Substitutions in an antibody Fv against a Salmonella ankyrin repeat protein

A loop lysine, met in the starting model by an aspartate and two tyrosines of an antibody Fv, marked the site on this ankyrin repeat domain-containing protein from Salmonella enterica. All structures and changes in binding were computed, and none was measured.

Target sequence: MNQKLKNNDSHNLFRIKSSEELSKLLSTGTDINMLTSSGQNALFHCKYPELMKEMINAGININQTDTLDRNALFYTLFPETLSVLTEHGIDINHTDTLGRNAFFTLMTLNLPGY

Starting Fv: VH: QVQLQESGPGLVKPSETLSLTCTVSGFTGTNYQSHWVRQAPGKGLEWLGVIDQDGITEYNTPFTSRLTISVDTSKNQFSLKLSSVTAADTAVYYCARGPNDVPEHWGQGTLVTVSS VL: EIVLTQSPDFQSVTPKEKVTITCRASQSVRGYLHWYQQKPDQSPKLLIKHASTLESGIPSRFSGSGSGTDFTLTINSLEAEDAATYYCQQYYYDPFTFGQGTKLEIK

Predicted starting complex, target first:
Amino acid sequence: MNQKLKNNDSHNLFRIKSSEELSKLLSTGTDINMLTSSGQNALFHCKYPELMKEMINAGININQTDTLDRNALFYTLFPETLSVLTEHGIDINHTDTLGRNAFFTLMTLNLPGY
Amino acid sequence: QVQLQESGPGLVKPSETLSLTCTVSGFTGTNYQSHWVRQAPGKGLEWLGVIDQDGITEYNTPFTSRLTISVDTSKNQFSLKLSSVTAADTAVYYCARGPNDVPEHWGQGTLVTVSS
Amino acid sequence: EIVLTQSPDFQSVTPKEKVTITCRASQSVRGYLHWYQQKPDQSPKLLIKHASTLESGIPSRFSGSGSGTDFTLTINSLEAEDAATYYCQQYYYDPFTFGQGTKLEIK
């Protein structure tokens, strides 16, 4: 009986906004570590600090790297989500294919909280 | 510098499909979102939907049955199709792009009139 | 969906004055709020991102503040070129929503 597992709920993992949505997706068997074509899991796409914590607690790979050898820290633009990642032990010294770390990339975007 | 330009027919008949393309030049980001926003004459701004670099979409609720946003990465374009249009869909349509839903770059907008 | 209510709807102001525009969200959007300026027949222009961060190239007389449900755009020493309609936008919840706009005219 695979009909519940064949709908497009897996695409929604990258756009969910709440813990209730996460719980529903996980209860249908959605793989929390599923990847986009660029090699990113849902942690790369989450801008919600509490949801980010719930994904980490549910076993998302915090050290996942994408096709540029970047972890989620490279793409976190806001202090609230940055704090969640660093408090949960993301590798702050990880370097991408150019040998640059996330703080070099974040400084070039001139973001709040820096 | 980054430029976005909307293109497509300025006049669409009721019940037909409104189709627009946004052409992007000079953008070098690898993690970004591409938005469609519209503004009826004399009215405020209305967000229609978004597509990201991986093709993941989200649509404003009233449009989920009529709206399709798609990308053509080989042409640096993303597109909007809105089916079954009425006069209420007459608006200036804008495309926009930026990282993490910060739409730093906007097109000039194109007026689409729905009329017989 | 999140309703953003701006105040005032319209204001006629004298150059050099300080102008304050408010945006109130129907529930918390944390800091996930942008401010835009739109002049007649132009596209919206991003002024302030994430409640308080000034976008590159925007004059320092513009500032943003607030979090949660109550946000403020401030223009110190208004200039004639600041005559425009101003919109707030939340991007914390889908669908993203805009305030109804605040039109500023110069006396």

Antibody residues carry the prefix H: for the heavy chain or L: for the light, and target residues carry none. Numbering is sequential along each chain and follows no antibody scheme.

The lysine was Lys47. It formed a salt bridge with H:Asp101, while L:Tyr32 and L:Tyr91 lay against both it and Phe78. Elsewhere, CDR-H2 met Phe14, Arg15, Thr36 and Ser38, and CDR-L3 reached Lys17 and Tyr48. This design served as the first lead.

Due to H:D54S, the predicted interaction was undermined. The CDR-H2 aspartate had hydrogen-bonded to Thr36 and Ser38, whereas the mutant could not be placed reliably on the target. A carboxylate is a good acceptor for such hydroxyl groups, and the shorter, neutral serine probably could not stand in for it.

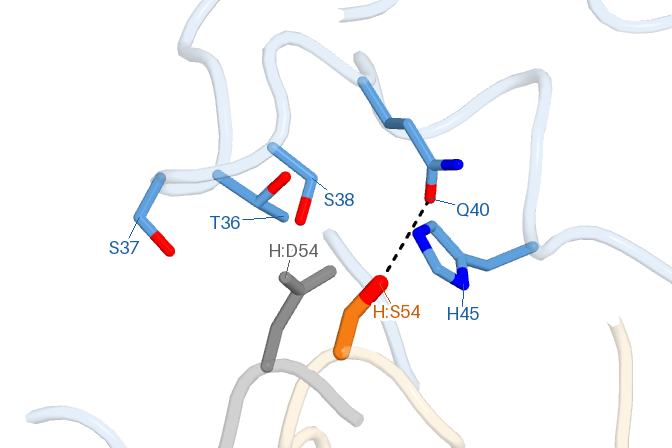
H:D54S beside Thr36, Ser37 and Ser38, with the old side chain gray, the new one orange and target residues blue. The close-ups each come from a single predicted structure, whose polar contacts are dashed; the text counts only contacts that most of the models share.

The computed binding outcome for H:N100L, compared with the current lead, was a wash. In CDR-H3, the asparagine had rested on Leu77, while leucine only grazed Tyr75, Leu77 and Phe78. New CDR-H2 contacts with His11, Arg15 and Ser37 brought no net benefit, and the lead was unchanged.

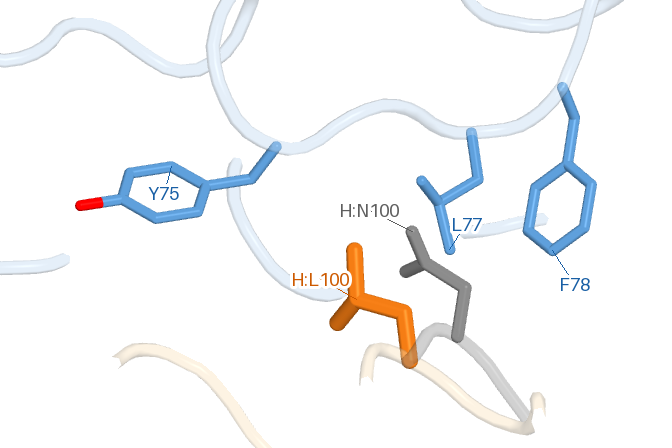
H:N100L with Tyr75, Leu77 and Phe78.

In the presence of H:D54A/L:H50R/L:T53F/L:D94E, modelled binding appeared diminished. Alanine gave up the hydrogen bonds to Thr36 and Ser38, and L:Glu94 did not keep the salt bridge to Lys17. In a shifted pose, both new CDR-L2 side chains leaned on Pro112, but L:Arg50 lacked the histidine's contacts with Phe78 and Glu80. The loss of H:Asp54 echoed the first mutant, though the cost could not be assigned to one substitution.

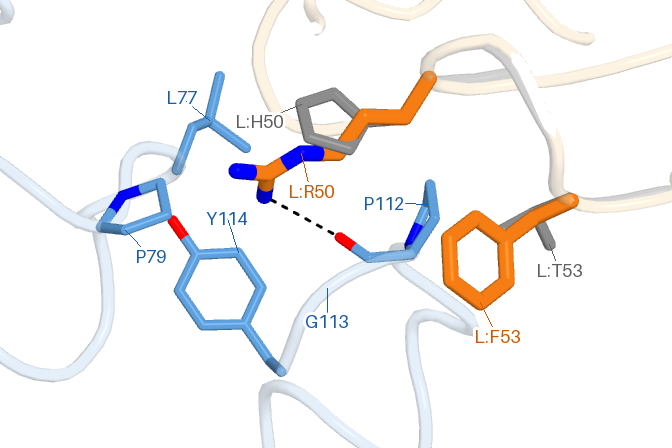
L:H50R/L:T53F near Pro79 and Pro112.

In the L:Y32S mutant, predicted recognition of the target was far poorer than in the current lead. The CDR-L1 tyrosine had covered Lys47 and Phe78 and hydrogen-bonded to the Lys47 backbone. With serine, no dependable pose emerged. Serine kept a hydroxyl, so the ring's surface and reach were probably what it lacked.

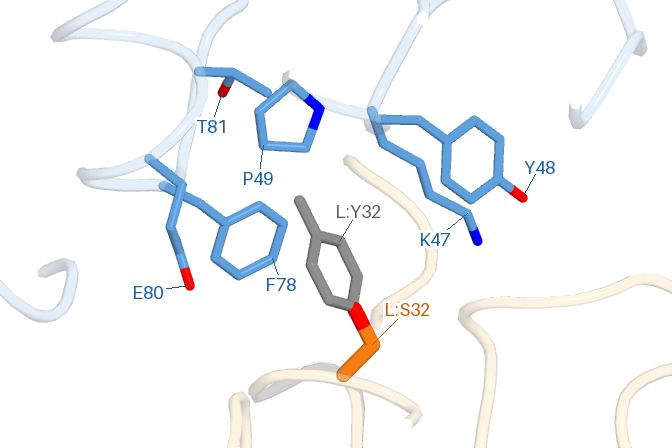
L:Y32S with Lys47, Phe78 and Glu80.

My read on H:N100L/L:D94E was probably no real difference in predicted affinity. Leucine extended the asparagine's Leu77 contact to His45 and Phe78. In CDR-L3, glutamate paired with both Arg15 and Lys17, where aspartate had reached only Lys17. The added contacts looked favorable and did not explain the flat result, and the mutant was set aside.

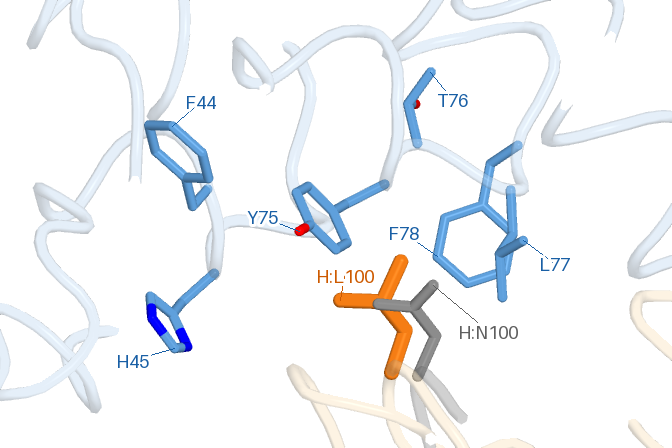
H:N100L among His45, Leu77 and Phe78.

Due to H:D52E/H:N100V/L:D94W/L:F96Q, the modelled interaction was severely undermined, leaving no credible pose. H:Asp52 and L:Phe96 had only brushed the target, while H:Asn100 had touched Leu77 and L:Asp94 had paired with Lys17. Trading an acid for bulky tryptophan beside a basic patch was one plausible cause, but it was not isolated.

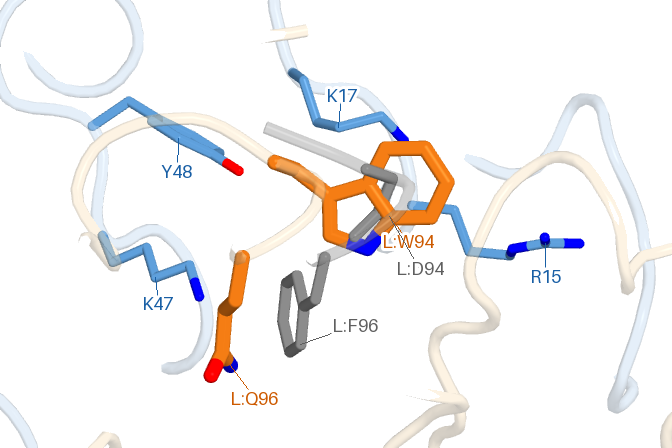
L:D94W/L:F96Q near Arg15, Lys17 and Lys47.

For H:D101E, the predicted outcome against the current lead was neither gain nor loss. Either acid at this CDR-H3 position formed the salt bridge to Lys47, suggesting that extra length was tolerable while the charge remained. The pose moved, adding a hydrogen bond from H:Asp54 to Ser37 and shedding some packing on Leu77 and Phe78. The lead kept its aspartate.

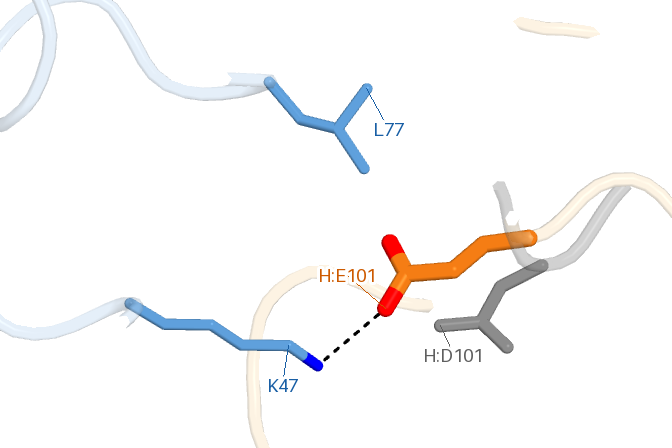
H:D101E with Lys47 and Leu77.

With H:D101Y/L:R30V/L:Y32E/L:Y93F present, computed binding appeared greatly diminished, and the Fv had no convincing placement. L:Arg30 had touched Pro49, and L:Tyr93 had skimmed Tyr48. The other two substitutions were likelier causes, since they stripped Lys47 of both its counter-charge and a flanking ring.

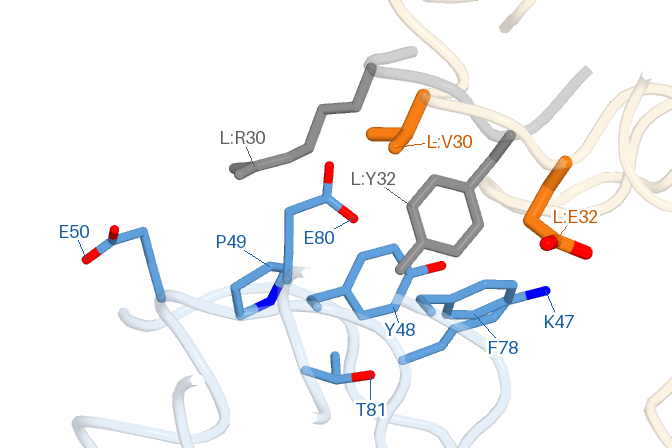
L:R30V/L:Y32E near Lys47, Pro49 and Phe78.

In the H:N31S/H:D52S/H:E58W/L:Y32K mutant, predicted recognition fell far below that of the current lead. The original heavy-chain residues had rested on Tyr75 and grazed His45 and Arg15, but the new complex was too uncertain to assign contacts. Lysine in place of L:Tyr32 removed the ring and would have put a positive charge near Lys47, which may have contributed.

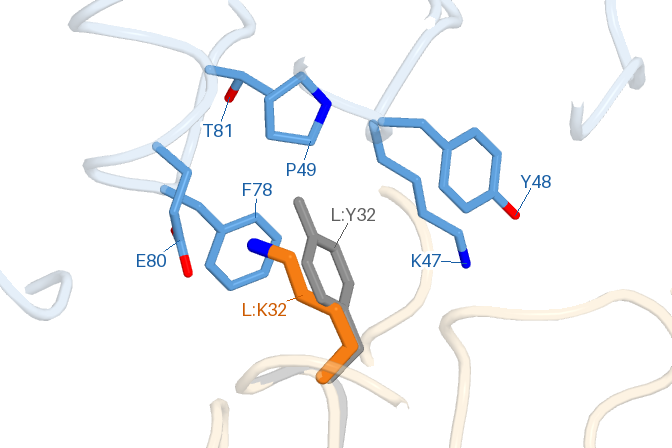
L:Y32K beside Lys47, Phe78 and Glu80.

I read H:D54T/L:K49M/L:H50V/L:Y91L as probably a large loss in computed affinity. No trustworthy pose remained. The framework residue L:Lys49 had scarcely reached Leu109, but the other three had all made hydrogen bonds, and the rings of L:His50 and L:Tyr91 had bordered Phe78. Aliphatic replacements may have fitted that surface poorly, although the loss of H:Asp54 confounded the comparison.

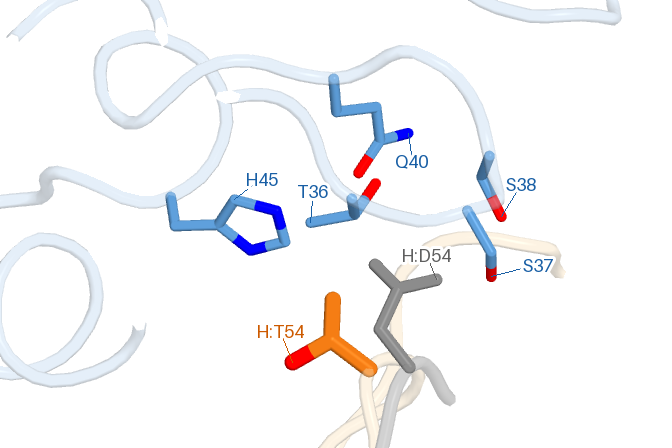
H:D54T with Thr36, Ser37 and Ser38.

Due to H:D54G/H:T57Q/L:R30H/L:H50L, the predicted interaction was greatly weakened, and its geometry became uncertain. Glycine and leucine had no side-chain groups to replace the hydrogen bonds to Thr36, Ser38 and Glu80, so two separate patches probably suffered together. What the other substitutions did near Arg15 and Pro49 remained unknown.

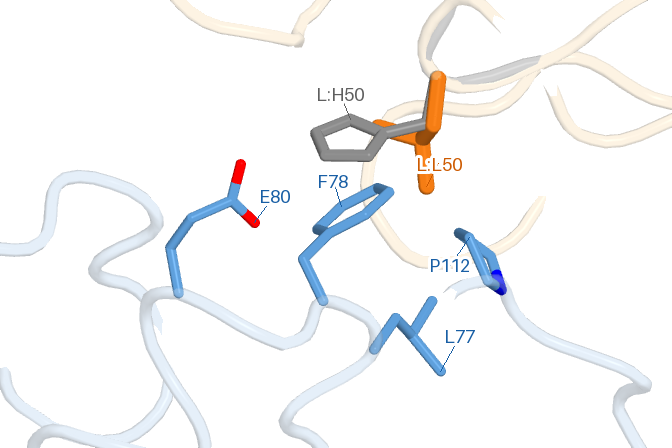
L:H50L among Phe78, Glu80 and Pro112.

The modelled outcome for H:D54S/H:D101I, relative to the current lead, was a large loss. The mutant lacked the acids that had engaged Thr36, Ser38 and Lys47, and it gave no reliable complex. Because H:D54S alone had cost less, the further drop pointed to H:D101I, presumably through loss of the Lys47 salt bridge.

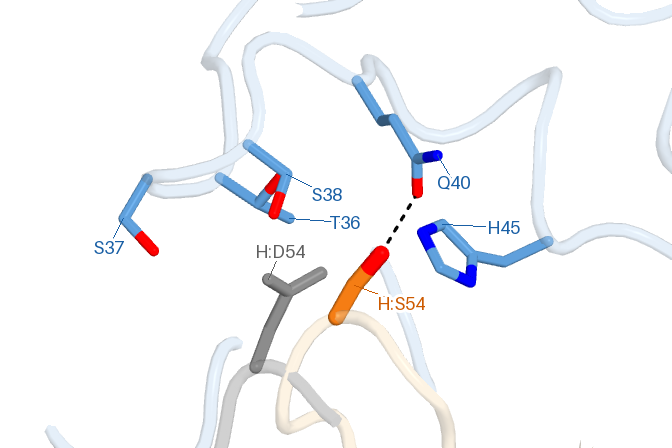
H:D54S near Thr36, Ser38 and Gln40.

In the presence of L:D94E alone, predicted binding appeared enhanced. Aspartate had formed a salt bridge with Lys17, and glutamate, one methylene longer, bridged to Arg15 as well. That reach plausibly helped, but the benefit depended on context, since the same bridges had brought no gain alongside H:N100L. This mutant became the current lead.

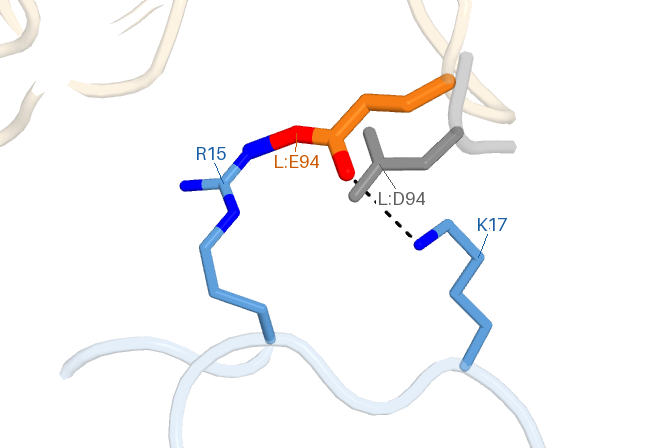
L:D94E with Arg15 and Lys17.

In the H:T30Q/H:G55Y/L:Y32T/L:Y91G mutant, computed recognition was much poorer than in the current lead, with no pose worth interpreting. H:Thr30 had touched Leu68, and H:Gly55 had lacked a consistent partner. Removing both tyrosines around Lys47 and Phe78 seemed the likeliest cause, in line with every earlier mutant lacking L:Tyr32.

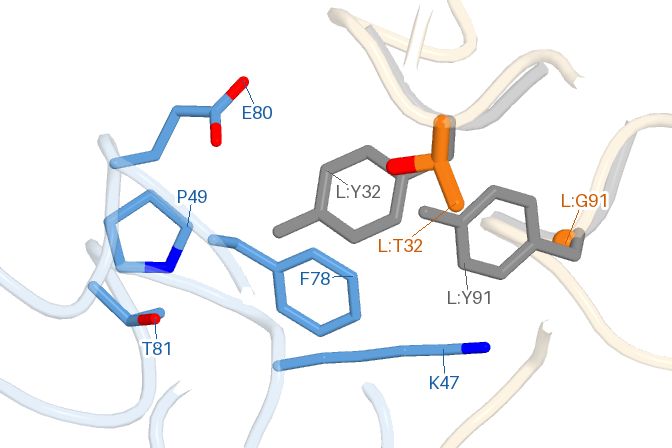
L:Y32T/L:Y91G beside Lys47 and Phe78.

My read on H:T57K/L:E55Q was probably a gain in predicted affinity. Neither original residue had made a lasting target contact. The new CDR-H2 lysine lay against His11, while the CDR-L2 glutamine still had no partner. As the pose shifted, H:Asp54 gained hydrogen bonds to Thr36, Ser37 and the Ser38 backbone. In exchange, L:Tyr32 and L:His50 lost their hydrogen bonds, and L:Tyr91 left Phe78. A better-seated CDR-H2 may have outweighed those losses, though neither substitution was tested alone. Both were carried into the current lead.

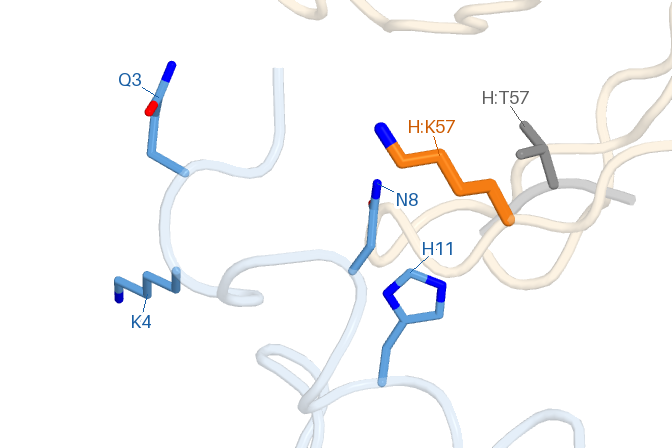
H:T57K near Asn8 and His11.

Due to H:N100L/L:R30S/L:Y92F/L:E94D, the modelled interaction was strongly reinforced. H:Leu100 rested on His45, where asparagine had met Leu77, and L:Ser30 gave up the arginine's contact with Pro49. L:Phe92 preserved the packing on Lys47 and Tyr48 and the main-chain hydrogen bond to Tyr48, which needed no tyrosine hydroxyl. The restored L:Asp94 kept the Arg15 salt bridge. The pose moved again, drawing H:Asp54 toward Ser37 at the expense of its bonds to Thr36 and Ser38, and bringing H:Glu58 against Arg15. These contacts did not readily explain so large a gain, and H:N100L had been neutral alone, so the credit stayed with the combination. All four substitutions were kept.

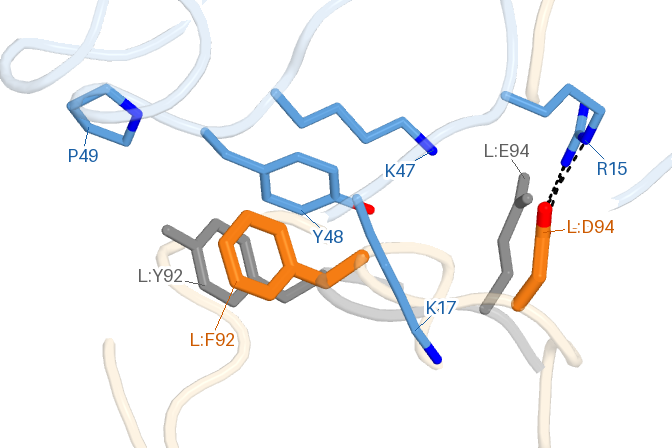
L:Y92F/L:E94D with Arg15, Lys47 and Tyr48.

That mutant was the best design overall and was predicted to bind far better than the start, with a confidently modelled interface. With L:Asp94 restored, its net substitutions were H:T57K/H:N100L/L:R30S/L:E55Q/L:Y92F.

Final Fv: VH: QVQLQESGPGLVKPSETLSLTCTVSGFTGTNYQSHWVRQAPGKGLEWLGVIDQDGIKEYNTPFTSRLTISVDTSKNQFSLKLSSVTAADTAVYYCARGPLDVPEHWGQGTLVTVSS VL: EIVLTQSPDFQSVTPKEKVTITCRASQSVSGYLHWYQQKPDQSPKLLIKHASTLQSGIPSRFSGSGSGTDFTLTINSLEAEDAATYYCQQYFYDPFTFGQGTKLEIK

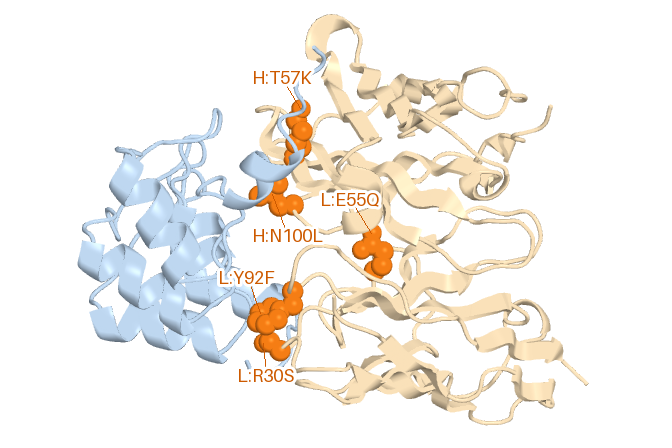
The whole final complex, with the target pale blue, the Fv pale orange and side chains that differ from the start shown as orange spheres.

Taken together, the predictions favored a binder that surrounded Lys47 with an acid at H:101, either aspartate or glutamate, and aromatic light-chain residues. Tyrosine at L:32, spanning Lys47 and Phe78, had the clearest support. L:Tyr91 and L:His50 were retained too, though tested only in combinations, and either tyrosine or phenylalanine suited L:92 against Tyr48. The models also favored aspartate at H:54 for the hydroxyl-rich loop from Thr36 to Ser38, and an acid at L:94 facing Arg15 or Lys17, with its length depending on context. H:Ile56, never varied, supplied nonpolar packing on Phe14 and Arg15.

The largest predicted gain came from combining substitutions around that core. The changes to avoid, on these predictions, were small neutral residues at H:54, uncharged residues at H:101, and loss of the rings beside Lys47 and Phe78.